The target is a bacterial ester cyclase.

Target sequence: MNPIELVRALHEIWNGGDVFSIDAVYAEDFVAHWPASSEVPERRGLEGVRFGVRRIRTAFPDWHERIEDVFSSGDRVASRYISSGTHQGEFWGLAPTGRRIEIQEMSIYRIANGRVAEQWCMFDELARLQQIGVSDTDLQRFARRGEF

Starting minibinder: MKEGDYMRFNALLPSPSGSGRLELAIPTPFKATGKARVILYSPEGESREYEVPYEAKDMDELYKTMLKEARELLDKFLKEIQ

In silico complex, binder last:
Amino acid sequence: MNPIELVRALHEIWNGGDVFSIDAVYAEDFVAHWPASSEVPERRGLEGVRFGVRRIRTAFPDWHERIEDVFSSGDRVASRYISSGTHQGEFWGLAPTGRRIEIQEMSIYRIANGRVAEQWCMFDELARLQQIGVSDTDLQRFARRGEF
Amino acid sequence: MKEGDYMRFNALLPSPSGSGRLELAIPTPFKATGKARVILYSPEGESREYEVPYEAKDMDELYKTMLKEARELLDKFLKEIQ
Repeated sequence: MNPIELVRALHEIWNGGDVFSIDAVYAEDFVAHWPASSEVPERRGLEGVRFGVRRIRTAFPDWHERIEDVFSSGDRVASRYISSGTHQGEFWGLAPTGRRIEIQEMSIYRIANGRVAEQWCMFDELARLQQIGVSDTDLQRFARRGEF
Repeated sequence: MKEGDYMRFNALLPSPSGSGRLELAIPTPFKATGKARVILYSPEGESREYEVPYEAKDMDELYKTMLKEARELLDKFLKEIQ
């Protein structure tokens, strides 16, 4: 698969993907860098990816990532997408609220040896927590010094 | 401890004594036995760190177990600082 096809397949994994597709799309030494404010800021290896996909689909069984823009340059792919779902499982230690979330995400992926080897992702986790009903007071208590 | 060797989790935890924040760090690659770092923050920003031994078949079981233990530790922590 070319780099853009790999990243499209990656999004399909998160949209309800097949476990064997993780091994075909991700490098064994994969590393993800997500905002420090996210539930799981770092993911490492194939097991880290499997865990991350299981986590998000447990919290949001209808989780969906809609690609808005995707392009590549060299060994890099950029993807801008809208993630959405209904809060029906545990997320951030919180019981399900039944509320819907929808936020924009952006990622840059590094491609190596025909696999996704590294990801840098940006999204507004505080907005997602607000959408599921976390109070402004709790969000302020959650904020860490120097993380934003 | 180096962050490159750990996977971190964040959670908001309720307890009978109040809400708190959890930072959980577990070793990577995953091992069925080991020690997790549990850092708890009070609403006022006080923190306490624990090393919690674990045995779990996978990361899902580990996560659930650590959330449960962290809630219990948080309740004790908040009572001690009140």

All structures and binding effects here are model predictions, so experiments might show something different.

Problem: What happens with phenylalanine in place of Met59, in the binder's helix?

Solution: The modelled interaction gets weaker. Met59 rests against Glu47 and Phe51 of a target helix, whereas the variant cannot be placed reliably on the target. A rigid ring may fit this spot less easily than a flexible chain. The starting design remains the parent, the running best on which each swap is made.

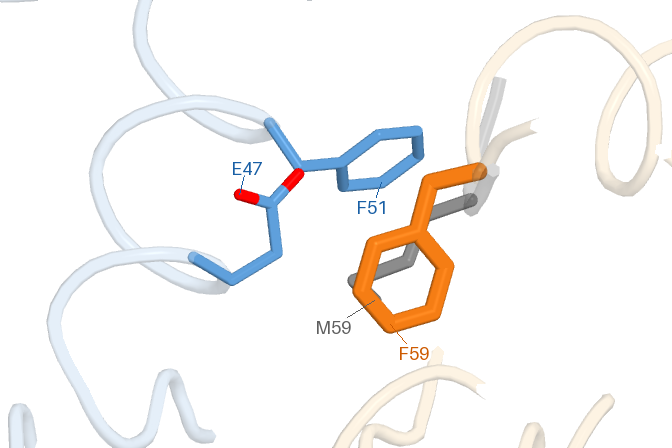
Phenylalanine in place of Met59 near target Glu47 and Phe51, with the old side chain gray, the new one orange and target residues blue. Each close-up shows one of several predicted models, with close polar atoms joined by dashes; the text follows the consensus of the predictions, so the two can differ.

Problem: How does methionine in place of Phe9, in the binder's first strand, fare?

Solution: It comes out ahead in the prediction. Methionine keeps the ring's contacts with target Val40 and Phe51 and also reaches Glu39, while binder Phe30 gains a backbone hydrogen bond to target Glu47. A pliable nonpolar chain probably follows this surface more closely. Met9 is carried forward.

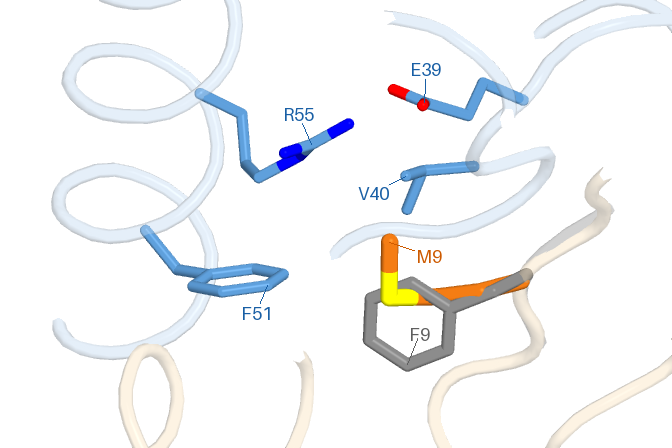
Methionine in place of Phe9, with target Glu39, Val40, Phe51 and Arg55.

Problem: What does phenylalanine in place of Ala11, on the same binder strand, do?

Solution: It is predicted to weaken binding greatly. Alanine's methyl group lies against Trp92 in a target loop, and with the ring no dependable binding arrangement emerges. There may be too little room for it. Ala11 stays.

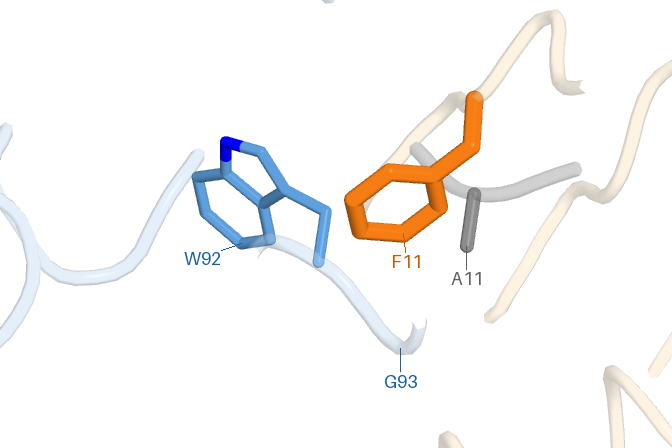
Phenylalanine in place of Ala11, beside target Trp92 and Gly93.

Problem: What follows from histidine in place of Arg71, in the binder's helix?

Solution: The variant is superior by the score. Arg71 hydrogen-bonds to the backbone of target Gly93, while the shorter histidine makes no lasting target contact. Binder Tyr63 now bonds to that backbone instead, and binder Met7 settles against target Gly48. Withdrawing the long arginine may let these other residues sit better. His71 joins the parent.

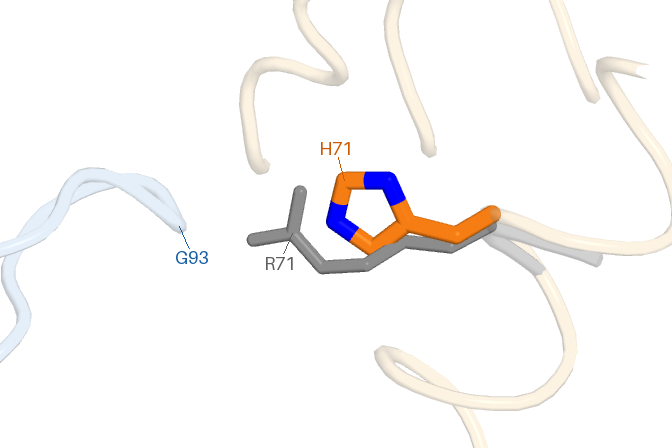
Histidine in place of Arg71, with target Gly93.

Problem: How does the design respond to glutamine in place of Pro43, in a binder loop?

Solution: The swap is computed to be strongly unfavorable. The backbone of Pro43 hydrogen-bonds to target Arg145, whereas glutamine leans on Arg141 instead. Binder Tyr63 gains contact with target Phe51, but binder Ser17 and Ser19 lose backbone hydrogen bonds to target Arg141 and Asp138, and binder Pro14 leaves target Leu94. Proline's rigidity may keep this region aligned, and the parent retains it.

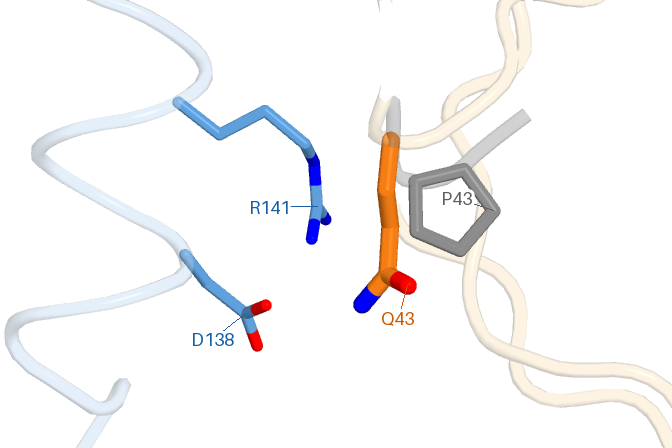
Glutamine in place of Pro43, with target Asp138 and Arg141.

Problem: What is the effect of tyrosine in place of Glu23, in the binder's second strand?

Solution: The design comes out behind in the prediction. Neither residue touches the target consistently, so the contacts leave this result unexplained. Glu23 is kept.

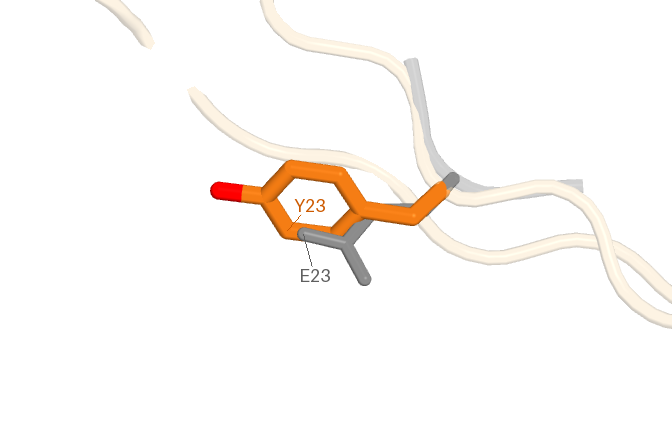
Tyrosine in place of Glu23, with no target residue close enough to be drawn.

Problem: With Met9 and His71 in the parent, how does phenylalanine in place of binder Ala11 fare?

Solution: The modelled interaction gets much weaker. Here alanine only grazes target Trp92 and Gly93, and the ring does lie against Trp92. However, binder Met9 loses target Glu39 and Arg55, and binder Ser17 loses its backbone bond to target Arg141. Despite some new contacts elsewhere, the added bulk seems to push the strand out of position. The parent is unchanged.

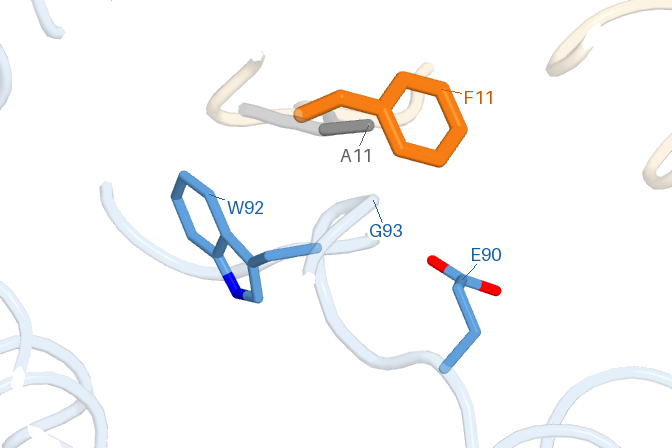
Phenylalanine in place of Ala11, with target Glu90, Trp92 and Gly93.

Problem: What comes of isoleucine in place of Val52, in the binder's fourth strand?

Solution: It is predicted to strengthen binding. Neither side chain has a persistent contact with the target, so the interface offers no explanation. Both suit a strand, and the extra carbon might improve the binder's own packing, though that is conjecture. Ile52 is carried forward.

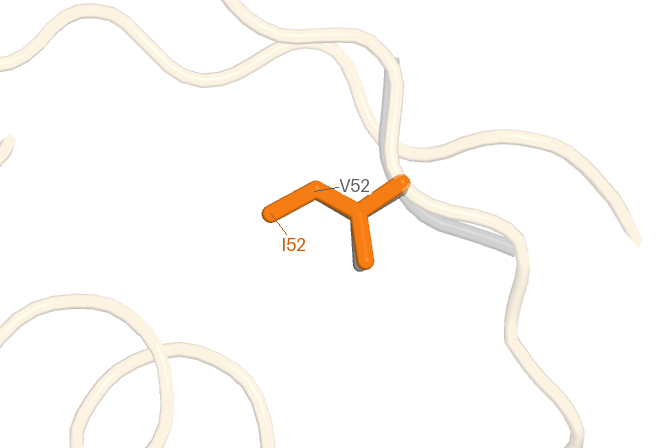
Isoleucine in place of Val52, with no target residue near enough to show.

Problem: Now that the parent includes Ile52, what does phenylalanine in place of binder Ala11 do?

Solution: The variant is far inferior by the score. Alanine again just brushes target Trp92 and Gly93, and the variant's position on the target is uncertain. The same result in different parents suggests that this site has little space, even though alanine contributes little contact. Ala11 remains.

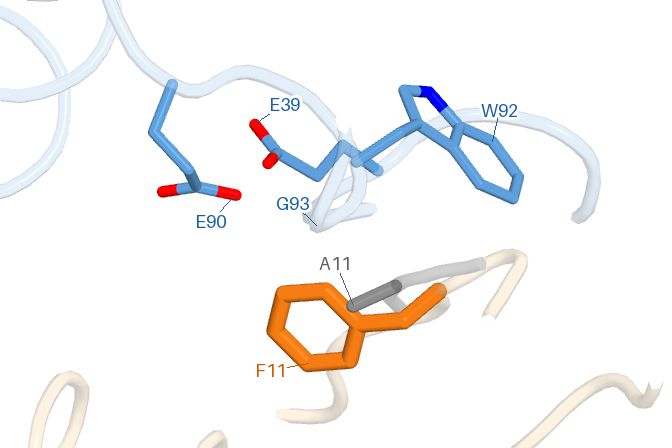
Phenylalanine in place of Ala11, with target Glu39, Glu90, Trp92 and Gly93.

Problem: What happens with aspartate in place of Phe30, in a binder loop?

Solution: The design falls far behind in the prediction. The backbone of Phe30 hydrogen-bonds to target Glu47, but aspartate has no stable target contact. Bonding around target Arg44 rearranges, with binder Met7 losing its hold there, and binder Ser17 no longer bonds to target Arg141. A negative charge near Glu47 may be repelled, or the loop may need the ring for its shape. The swap is dropped.

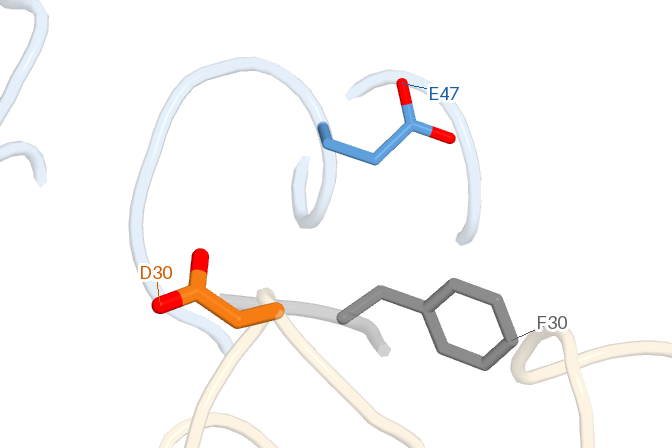
Aspartate in place of Phe30, with target Glu47.

Problem: How does lysine in place of Pro29, the neighboring binder residue, fare?

Solution: It is computed to be highly unfavorable. Proline lightly touches target Glu47, and lysine, despite its opposite charge, forms no lasting contact with it. Some packing appears elsewhere, but binder Tyr6 loses its backbone bond to target Arg44 and binder Arg8 its salt bridge to target Glu42. Proline's value probably lies in shaping the loop. Pro29 stays.

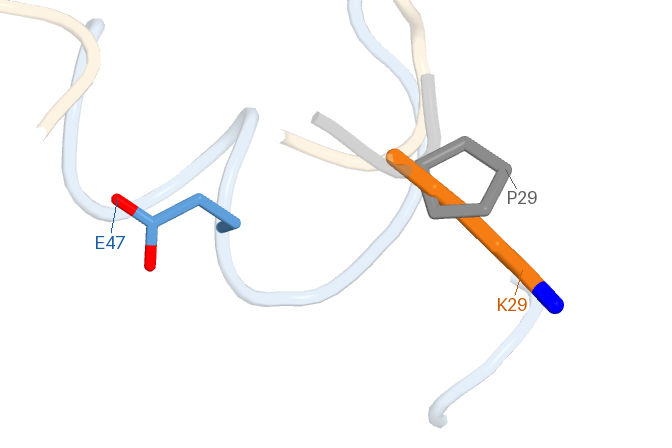
Lysine in place of Pro29, with target Glu47.

Problem: What results from isoleucine in place of Asp60, in the binder's helix?

Solution: The swap is predicted to weaken binding sharply. Asp60 sits against target Phe51 and forms a salt bridge with Arg54, while the variant finds no trustworthy placement. Isoleucine cannot pair with arginine, which plausibly accounts for the loss. The parent keeps Asp60.

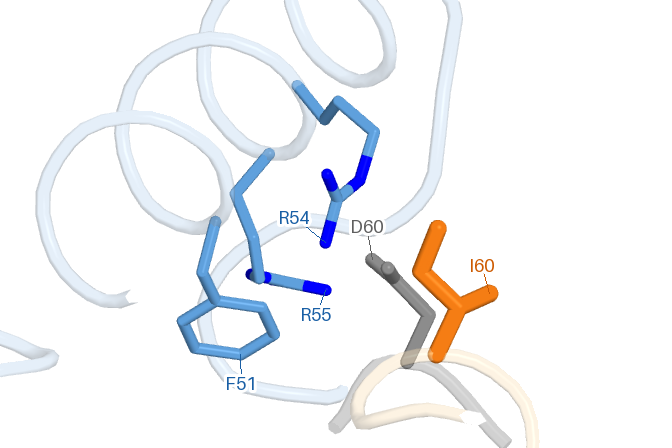
Isoleucine in place of Asp60, with the variant laid onto the earlier design's pose beside target Phe51, Arg54 and Arg55.

Problem: What does phenylalanine in place of Tyr41, in the binder's third strand, do?

Solution: The modelled interaction becomes far weaker. Both rings lie against target Glu147, and they differ only by a hydroxyl. Yet binder Arg8 loses its salt bridge to target Glu42, binder Leu12 leaves target Val134, and binder Ser17 loses its bond to target Arg141. The local contacts do not explain these wider losses. Tyr41 is retained.

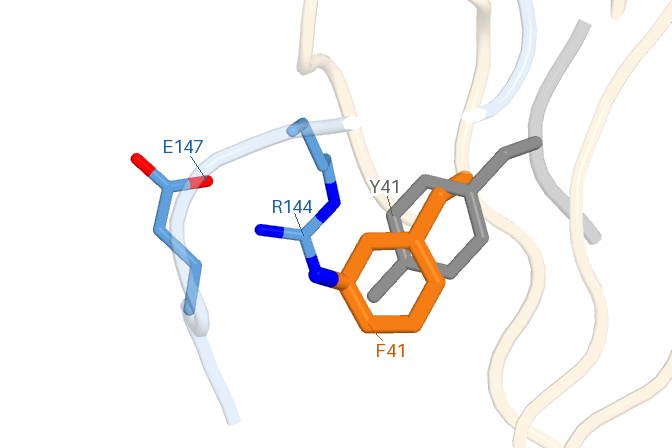
Phenylalanine in place of Tyr41, with target Arg144 and Glu147.

Problem: How does glutamate in place of Met59, in the binder's helix, compare with the parent?

Solution: It is inferior by the score. Glutamate keeps methionine's contact with target Phe51 and adds a salt bridge to Arg54, but brings its negative charge close to Glu47. Binder Tyr6 and Met7 also lose contacts with the target strand at Arg43 and Arg44. Taken with the phenylalanine trial, this suggests that the site prefers a side chain both flexible and uncharged. Met59 stays.

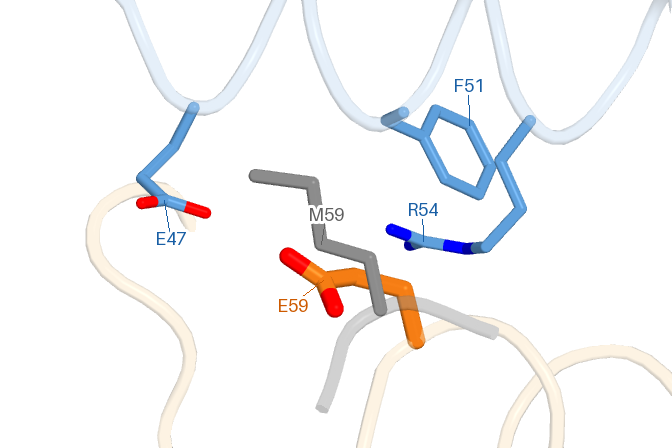
Glutamate in place of Met59, with target Glu47, Phe51 and Arg54.

Problem: What is the effect of serine in place of Asn10, in the binder's first strand?

Solution: Predicted binding is about the same. Serine gives up asparagine's hydrogen bond to the backbone of target Ser38 and its packing against Glu39, but preserves the backbone pairing with Glu39 and the contact with Trp92. Other contacts come and go. The backbone pairing may matter more here than the side chain's reach. Asn10 remains in the parent.

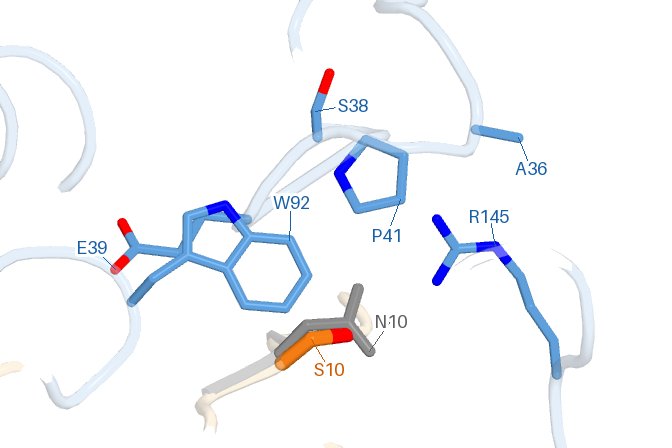
Serine in place of Asn10, with target Ala36, Ser38, Glu39, Pro41, Trp92 and Arg145.

Problem: What follows from phenylalanine in place of Tyr6, early in the binder's first strand?

Solution: The variant comes out far behind in the prediction. Tyr6 hydrogen-bonds through its backbone to target Arg44, whereas phenylalanine only skims Glu42 and Arg44. Binder Pro14, Ser17 and Ser19 also lose their contacts with target Leu94, Arg141 and Asp138. Why removing a hydroxyl disturbs backbone bonds is unclear. Tyr6 is kept.

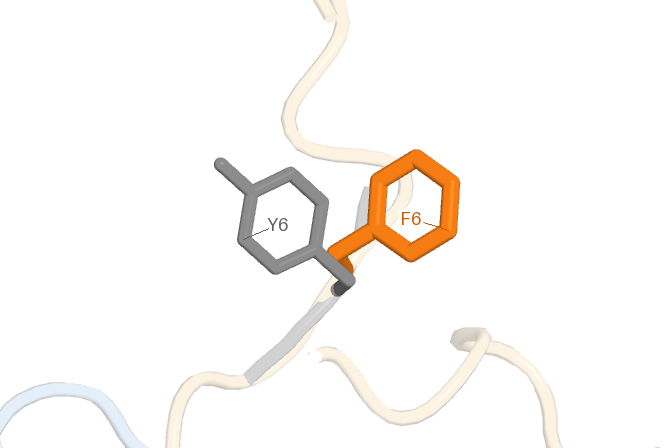
Phenylalanine in place of Tyr6, with no target residue within drawing range.

The best design overall carries Met9, Ile52 and His71. It is far superior to the starting design by the score, and its interface is predicted with confidence.

Final sequence: MKEGDYMRMNALLPSPSGSGRLELAIPTPFKATGKARVILYSPEGESREYEIPYEAKDMDELYKTMLKEAHELLDKFLKEIQ

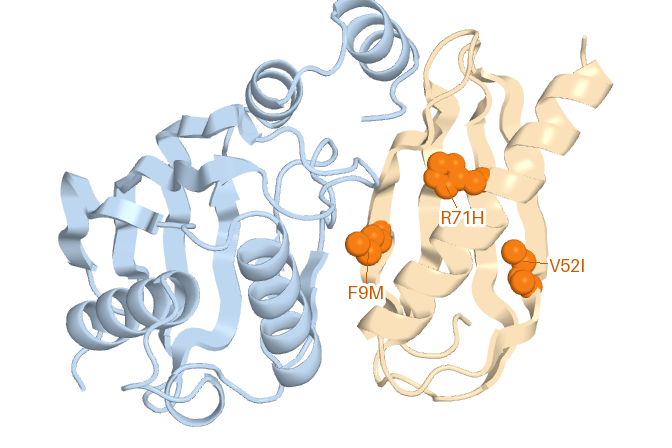
The whole final complex, with the target pale blue, the binder pale orange and the side chains that differ from the start as orange spheres.

The predictions favor a binder whose first strand runs along the target, with backbone hydrogen bonds from binder Tyr6, Asn10 and Leu12 to target Arg44, Glu39 and Trp92. Target Phe51 is the nonpolar hub, met by binder Met7, Met9, Ile26 and Met59, and at positions 9 and 59 methionine is preferred over phenylalanine. Binder Leu12 covers another nonpolar patch, formed by target Trp92, Leu94, Val134 and Phe142.

Around these patches, the favored design pairs opposite charges: binder Asp60, Arg8 and Glu44 with target Arg54, Glu42 and Arg141, respectively. Binder Tyr63 hydrogen-bonds to target Glu90 and Gly93, and binder Ser17 and Ser19 bond to the target helix at Arg141 and Asp138. Binder position 10 accepts asparagine or serine, while histidine at 71 and isoleucine at 52 are favored without lasting target contact.

The predictions argue against a bulky ring at binder position 11, acidic side chains near target Glu47, and a nonpolar replacement for binder Asp60. They also favor keeping the binder's loop prolines at 29 and 43, its Glu23, and the hydroxyls of Tyr6 and Tyr41.